User: How can a nanobody grip a surface where acidic and basic side chains sit beside aromatic rings and exposed backbone? That is the problem at this site on a MarR family protein from Lactobacillales.

Target: MSNLTQEWLNRTREQKKNLELLETRLIEESNITLNEYYVLYFLNISEEKEMRLNDLQLEIGLSQSAMSRMISRMENKNCSLIERHCCMTDRRGIYIGITKSGFLKLKSSQKIVDSIVRKFLN

Starting nanobody: QVQLQESGGGLVQPGSSLRLSCAASGFISSHSQMHWVRQAPGKGPEWVSIINGDGTEINYATSVKGRFSISRDNPSKTLYLQMNSLRPEDSAVYYCAREQFYDSKLSEDLEDLDYRGQGTQVTVSS

Here is the predicted structure of the unmutated complex.
């Protein structure tokens, strides 16, 4: 007898375990969360190495308040991983740019992510 | 793809003035710090000047301070270097460059700069 709720739970539990493992390792070895890694990733692949905060929020999928708190934490790490900019004369809102420290953190973290994700995607 | 194109060089006599321009094709963030760098034949690159994104912070190499003036026009994506009282030792290929990253502190570190153009030749001969 098929039980759609049970089949859904079986599928999503494995994904949840995988995400928790990945984030635990990332925090332990890189001192960033998975969402912080995604911020650095999206900034780095952008043509300008910066994005409007609203566009970045859309990619990450966090609420405005959660996004704001995360951005503040990333600015206040041991070395600033990102910088926010606004054009006072332009009033176009806030842009987030990746710093050199952020780029180096991304590269070291990417090695950790790749080693773990390879197991999940096989 | 961003390309930087320098222009305005030439052959001039000592004491002359030249104005170099650097035009961007493609995107250049108005938040990027921009530099002028020069390279004389047989020598390594020499940093000349930096301007921050809104033009409120500027610095110069001691060899050109008081003679050169950097400016930018963000709507036209253009960087300028006004060179006055030119000397033979100013002869070089001049490049504009941008910072790769968005650090708030001005940096004269040449290793983090992009050179995307061919440069423009300035020759000062007596």
């Amino acid at each position: 007898m098929s039980n759609l709720t049970q089949e859904w739970l079986n599928r999503t539990r494995e994904q949840k375990k995988n995400l928790e493992l990945l984030e635990t390792r990332l925090i332990e070895e890189s001192n960033i969360t998975l969402n912080e890694y995604y911020v650095l990733y999206f900034l780095n692949i952008s043509e300008e190495k910066e994005m409007r905060l609203n566009d970045l929020q859309l990619e990450i999928g966090l609420s405005q308040s959660a996004m704001s708190r995360m951005i503040s934490r990333m600015e206040n790490k041991n070395c600033s991983l990102i910088e926010r900019h606004c054009c006072m004369t332009d009033r176009r809102g806030i842009y987030i740019g990746i710093t050199k420290s952020g780029f180096l953190k991304l590269k070291s973290s990417q090695k950790i992510v790749d080693s773990i994700v390879r197991k999940f995607l096989n | 793809q961003v390309q930087l194109q320098e222009s305005g060089g030439g052959l001039v006599q000592p004491g002359s003035s030249l104005r170099l321009s650097c035009a961007a094709s493609g995107f250049i963030s108005s938040h990027s710090q921009m530099h002028w760098v020069r390279q004389a034949p047989g020598k390594g690159p020499e940093w000349v000047s930096i301007i921050n994104g809104d033009g409120t912070e500027i610095n110069y190499a001691t060899s050109v301070k008081g003679r050169f003036s950097i400016s930018r026009d963000n709507p036209s994506k253009t960087l300028y270097l006004q060179m006055n009282s030119l000397r033979p030792e100013d002869s070089a290929v001049y490049y504009c460059a941008r910072e790769q990253f968005y650090d708030s502190k001005l940096s004269e570190d040449l290793e983090d700069l992009d050179y995307r153009g061919q440069g423009t030749q300035v020759t000062v001969s007596s």

Model: It has to cover nonpolar surface while giving partners to the polar groups it takes away from water. All structures and binding outcomes here come from computed models of the complex, not from measurement. Numbering is sequential along each chain rather than by an antibody scheme.

User: What does S29F/Y102H do to the nanobody?

Model: Predicted binding is much stronger, and this becomes the working design. In CDR3, H102 hydrogen-bonds to target H85, which tyrosine only rests against, and keeps the bonds to the backbone of target E48 and I98. In CDR1, F29 gives up serine's hydrogen bond to target E50 and finds no steady partner, while binder I28 gains contact with target Y95. The new histidine bond may help, but this pair cannot apportion the credit.

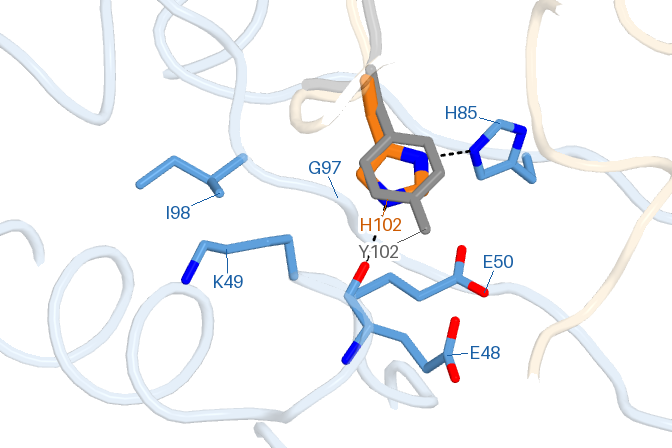
Y102H is shown near target E48, E50, H85 and I98, with the old side chain gray, the new one orange and target residues blue. These views use one predicted model apiece and draw its polar contacts as dashes; only those that persist from model to model count as bonds in the text.

User: What about H102F?

Model: This variant is expected to be a much weaker binder. It has no reliable modelled placement, so its contacts are unknown. Phenylalanine cannot make histidine's side-chain hydrogen bonds, which suggests that a ring alone is insufficient.

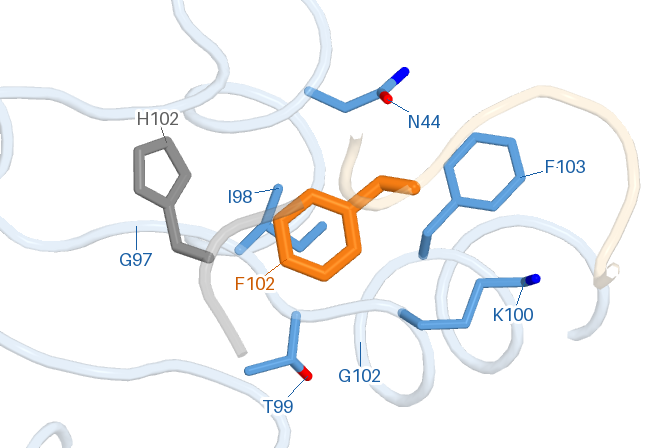
H102F is overlaid on the earlier design's pose, with target G97, I98, T99 and K100.

User: And H102Y/D103S?

Model: The calculation strongly disfavors it and settles on no dependable complex. The mutations remove both the histidine that bonds to target H85 and the aspartate that touches target T99 and bonds to the backbone of target K100. Either loss could matter.

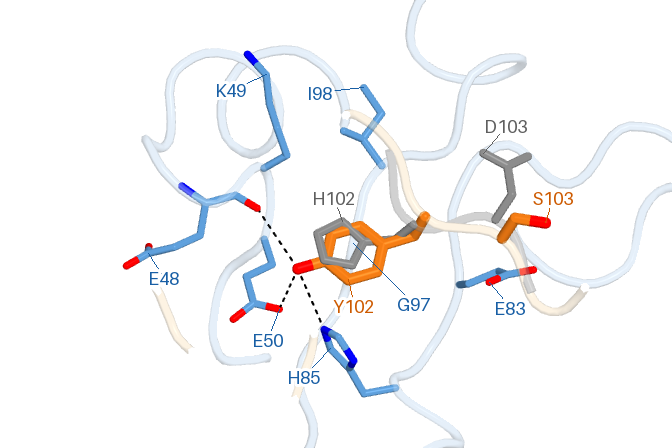
H102Y/D103S is shown with target E48, E50, E83, H85 and I98.

User: How does E111W/D112Y fare, further along CDR3?

Model: It is far inferior by the score, with no trustworthy position on the target. Binder E111 has no steady target contact, but D112 forms a salt bridge with target K100. Losing that charge pair is a plausible cost, though two bulky rings might also disturb the loop.

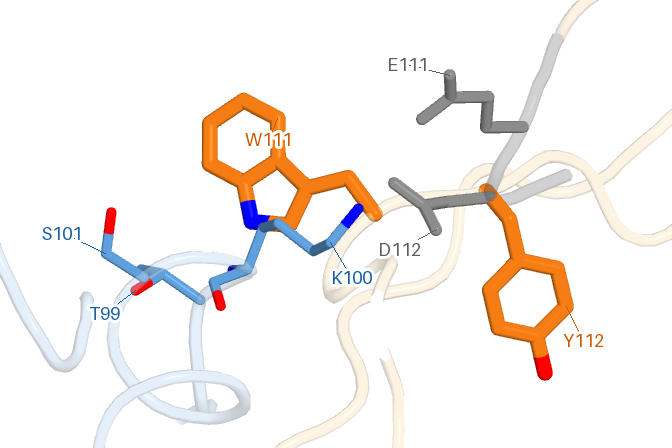
E111W/D112Y is laid onto the earlier pose beside target T99, K100 and S101.

User: What happens with F101Y?

Model: Predicted binding is much weaker. Binder F101 lies against target T99, K100 and F103, whereas the tyrosine variant cannot be placed with confidence. The only addition is a hydroxyl, so this patch may lack the room or the hydrogen-bond partner it needs.

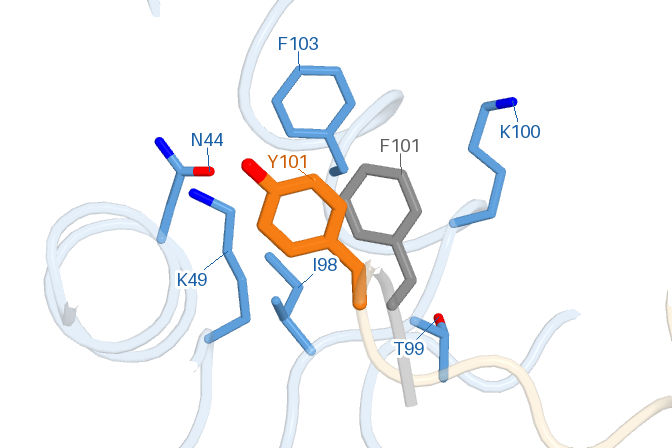
F101Y is superimposed on the earlier pose near target K49, T99, K100 and F103.

User: And S104P?

Model: It is heavily disfavored by the calculation, and its binding geometry is unresolved. Binder S104 hydrogen-bonds to target E83. Proline has neither a hydroxyl nor a backbone NH and restricts the loop's shape, any of which could explain the drop.

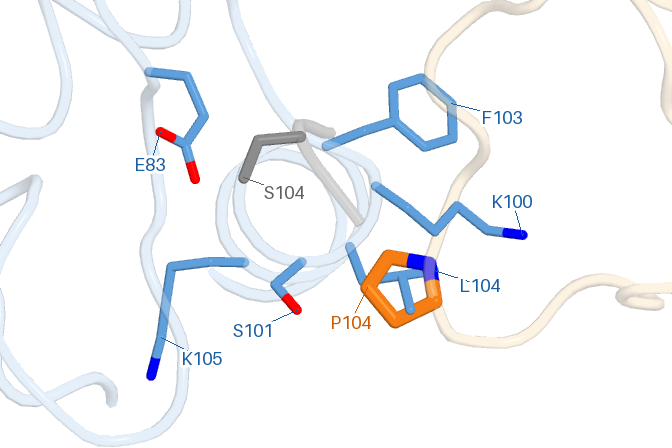
S104P is overlaid on the earlier pose, with target E83, K100 and S101.

User: What does S32R do in CDR1?

Model: Predicted binding is stronger, so R32 joins F29 and H102 in the working design. Serine has no steady target contact, while arginine reaches target E48, forming a salt bridge and a hydrogen bond to its backbone. Length and positive charge appear to suit this acidic spot. Elsewhere, binder F101 regains a contact with target K49 that the starting design has, and binder D109 pairs with target K100.

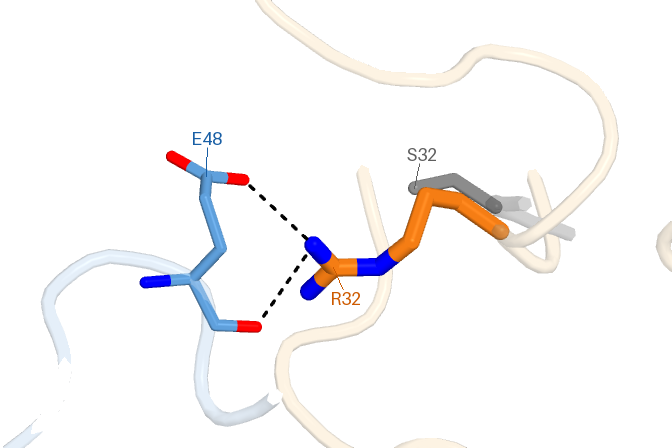
S32R is shown beside target E48.

User: With R32 present, what does H102Y do alone?

Model: It is inferior by the score. Tyrosine still bonds to the backbone of target E48 and I98, but loses the hydrogen bonds to target H85 and the K49 backbone. Binder H31 also stops packing against target E50. This isolates a preference for histidine, probably because its compact ring positions polar atoms better.

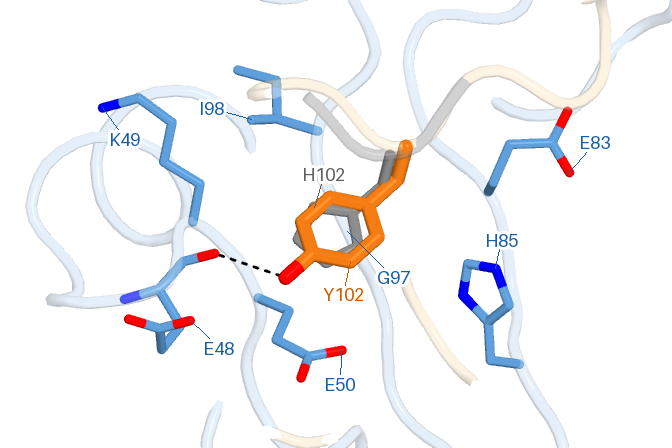
H102Y appears among target E48, K49, E50, H85 and I98.

User: How does F101Q/D109Q compare?

Model: Predicted binding is far weaker, and the model finds no convincing arrangement of the two proteins. One mutation removes the ring that sits against target K49, T99, K100 and F103, and the other neutralizes a salt-bridge partner of target K100. Glutamine probably fills neither role well, but the two effects cannot be separated.

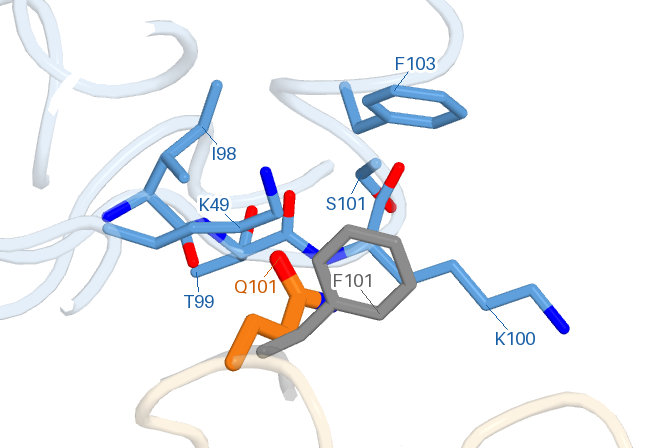
F101Q is laid onto the earlier pose near target K49, T99, K100 and F103.

User: And H102W?

Model: That is expected to be a far weaker binder. Tryptophan keeps the main-chain bond to target I98 and spreads across target E83, R84, Y95 and I96, but the hydrogen bonds to target E48, K49 and H85 disappear. Broader packing apparently cannot replace them.

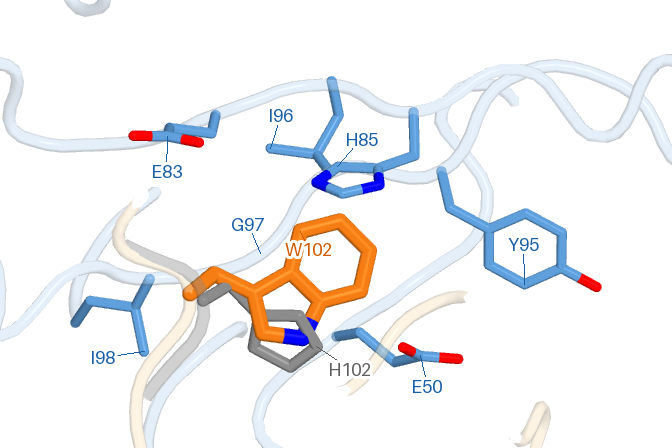
H102W is shown with target E50, E83, H85, Y95 and I98.

User: What about H102F/D103S?

Model: The calculation strongly disfavors it. Phenylalanine rests among much the same neighbors as histidine and keeps the main-chain bond to target I98, but its ring makes no hydrogen bonds. At binder position 103, the contacts with target T99 and K100 vanish, and the backbones of binder S103 and S104 now bond to target E83. Those new bonds seem too little to offset the combined losses.

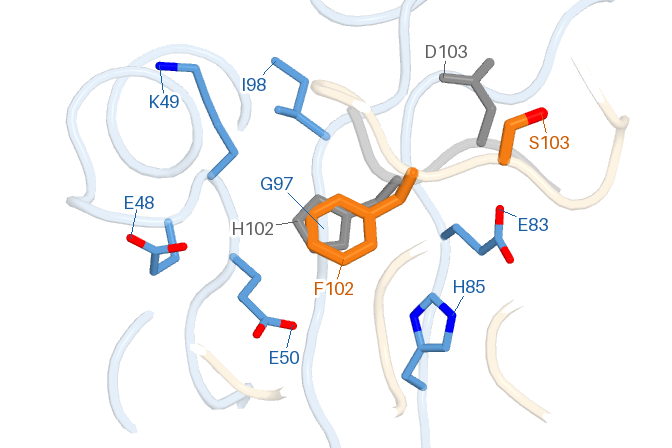
H102F/D103S appears with target K49, E50, E83, H85 and I98.

User: What happens with H31Y/D112E?

Model: By the score, it is far inferior. In CDR1, tyrosine still touches target H85 and Y95 but loses histidine's hydrogen bond and packing with target E50. In CDR3, glutamate preserves the salt bridge to target K100. The lost E50 contacts are the more visible explanation, although the longer acid could carry its own cost.

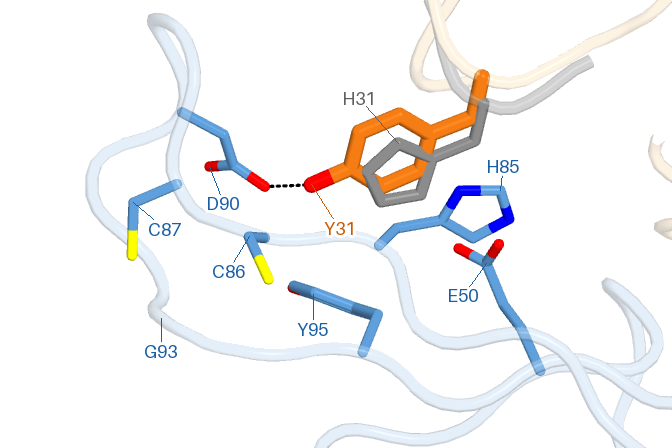
H31Y is shown near target E50, H85 and Y95.

User: How does H31F/D103T fare?

Model: Predicted binding is weaker. Binder F31 extends the packing to target C86 and C87 but cannot hydrogen-bond to target E50. Binder T103 stays against target T99 while losing the bond to the K100 backbone. Target E50 picks up binder R32 and H102 as polar partners, which may soften the loss, but neither mutation can be blamed alone.

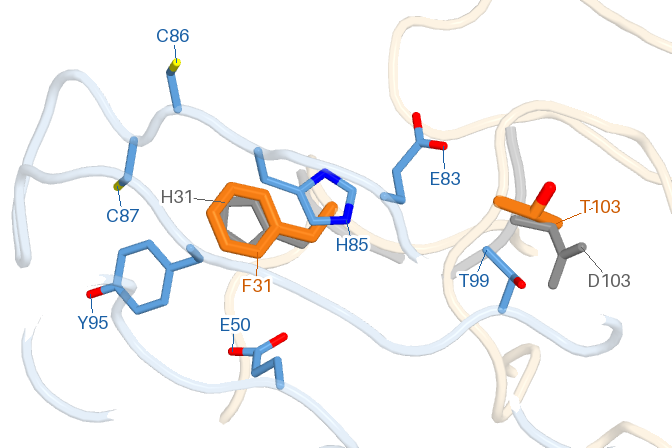
H31F/D103T is drawn with target E50, H85, C86, C87, Y95 and T99.

User: And F101L/D103Q?

Model: This is expected to be a much weaker binder, and where it would sit is uncertain. Leucine is nonpolar but lacks phenylalanine's broad, flat face, while glutamine is longer than aspartate and uncharged. Either change might spoil the fit around target T99 and K100, though there are no reliable contacts to show it.

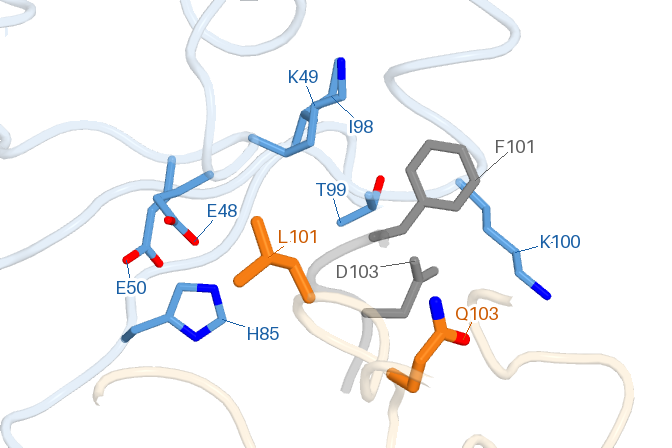
F101L/D103Q is shown with target K49, I98, T99 and K100.

User: What does F27W/S104R do?

Model: It is superior by the score, and both mutations enter the working design. In CDR1, tryptophan lies against target E48, which phenylalanine only grazes. In CDR3, arginine replaces serine's hydrogen bond to target E83 with packing and a salt bridge, and also bonds to the backbone of target R84. The backbone of binder H31 gains a bond to target H85, while binder D112 loses its packing with target K100 but keeps the salt bridge. Both larger side chains plausibly help by reaching further, but their shares are unknown.

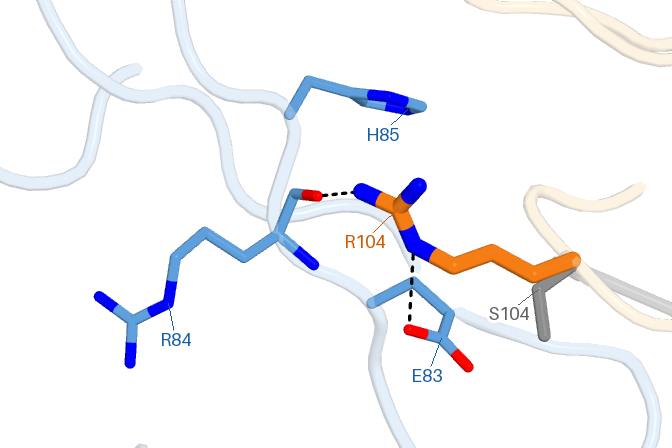
S104R is shown beside target E83, R84 and H85.

User: Which design comes out best overall?

Model: The one carrying F27W/S29F/S32R/Y102H/S104R. Its predicted binding is much stronger than that of the starting nanobody, and its interface is modelled with confidence.

Final nanobody: QVQLQESGGGLVQPGSSLRLSCAASGWIFSHRQMHWVRQAPGKGPEWVSIINGDGTEINYATSVKGRFSISRDNPSKTLYLQMNSLRPEDSAVYYCAREQFHDRKLSEDLEDLDYRGQGTQVTVSS

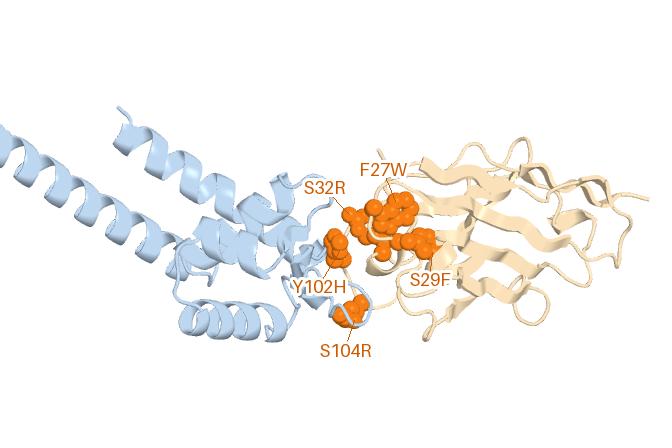
The whole final complex has the target in pale blue and the binder in pale orange, with side chains that differ from the start as orange spheres.

User: So what does this target want from a binder?

Model: The predictions favor a CDR3 core of F101, H102 and D103. Phenylalanine supplies a nonpolar ring against target K49, T99, K100 and F103. Histidine supplies a compact polar ring that bonds to target H85 and the E48 and K49 backbone, while its main chain pairs with target I98. Aspartate bonds to the backbone of target K100, though its importance is inferred only from paired mutations.

Around that core, they favor complementary charges: binder R32 and R98 at target E48, binder R104 at target E83, and binder D109 and D112 at target K100. In CDR1, the favored design has H31 bonding to target E50, W27 against target E48 and I28 against target Y95. Binder F29 has no clear role of its own.

They disfavor phenylalanine, tyrosine or tryptophan at binder position 102, tyrosine at 101 and proline at 104. Paired mutations that replace binder H31, F101, D103 or the acids facing target K100 also fare worse. Added bulk appears acceptable where it reaches a new partner, and is best avoided where it costs the central hydrogen bonds.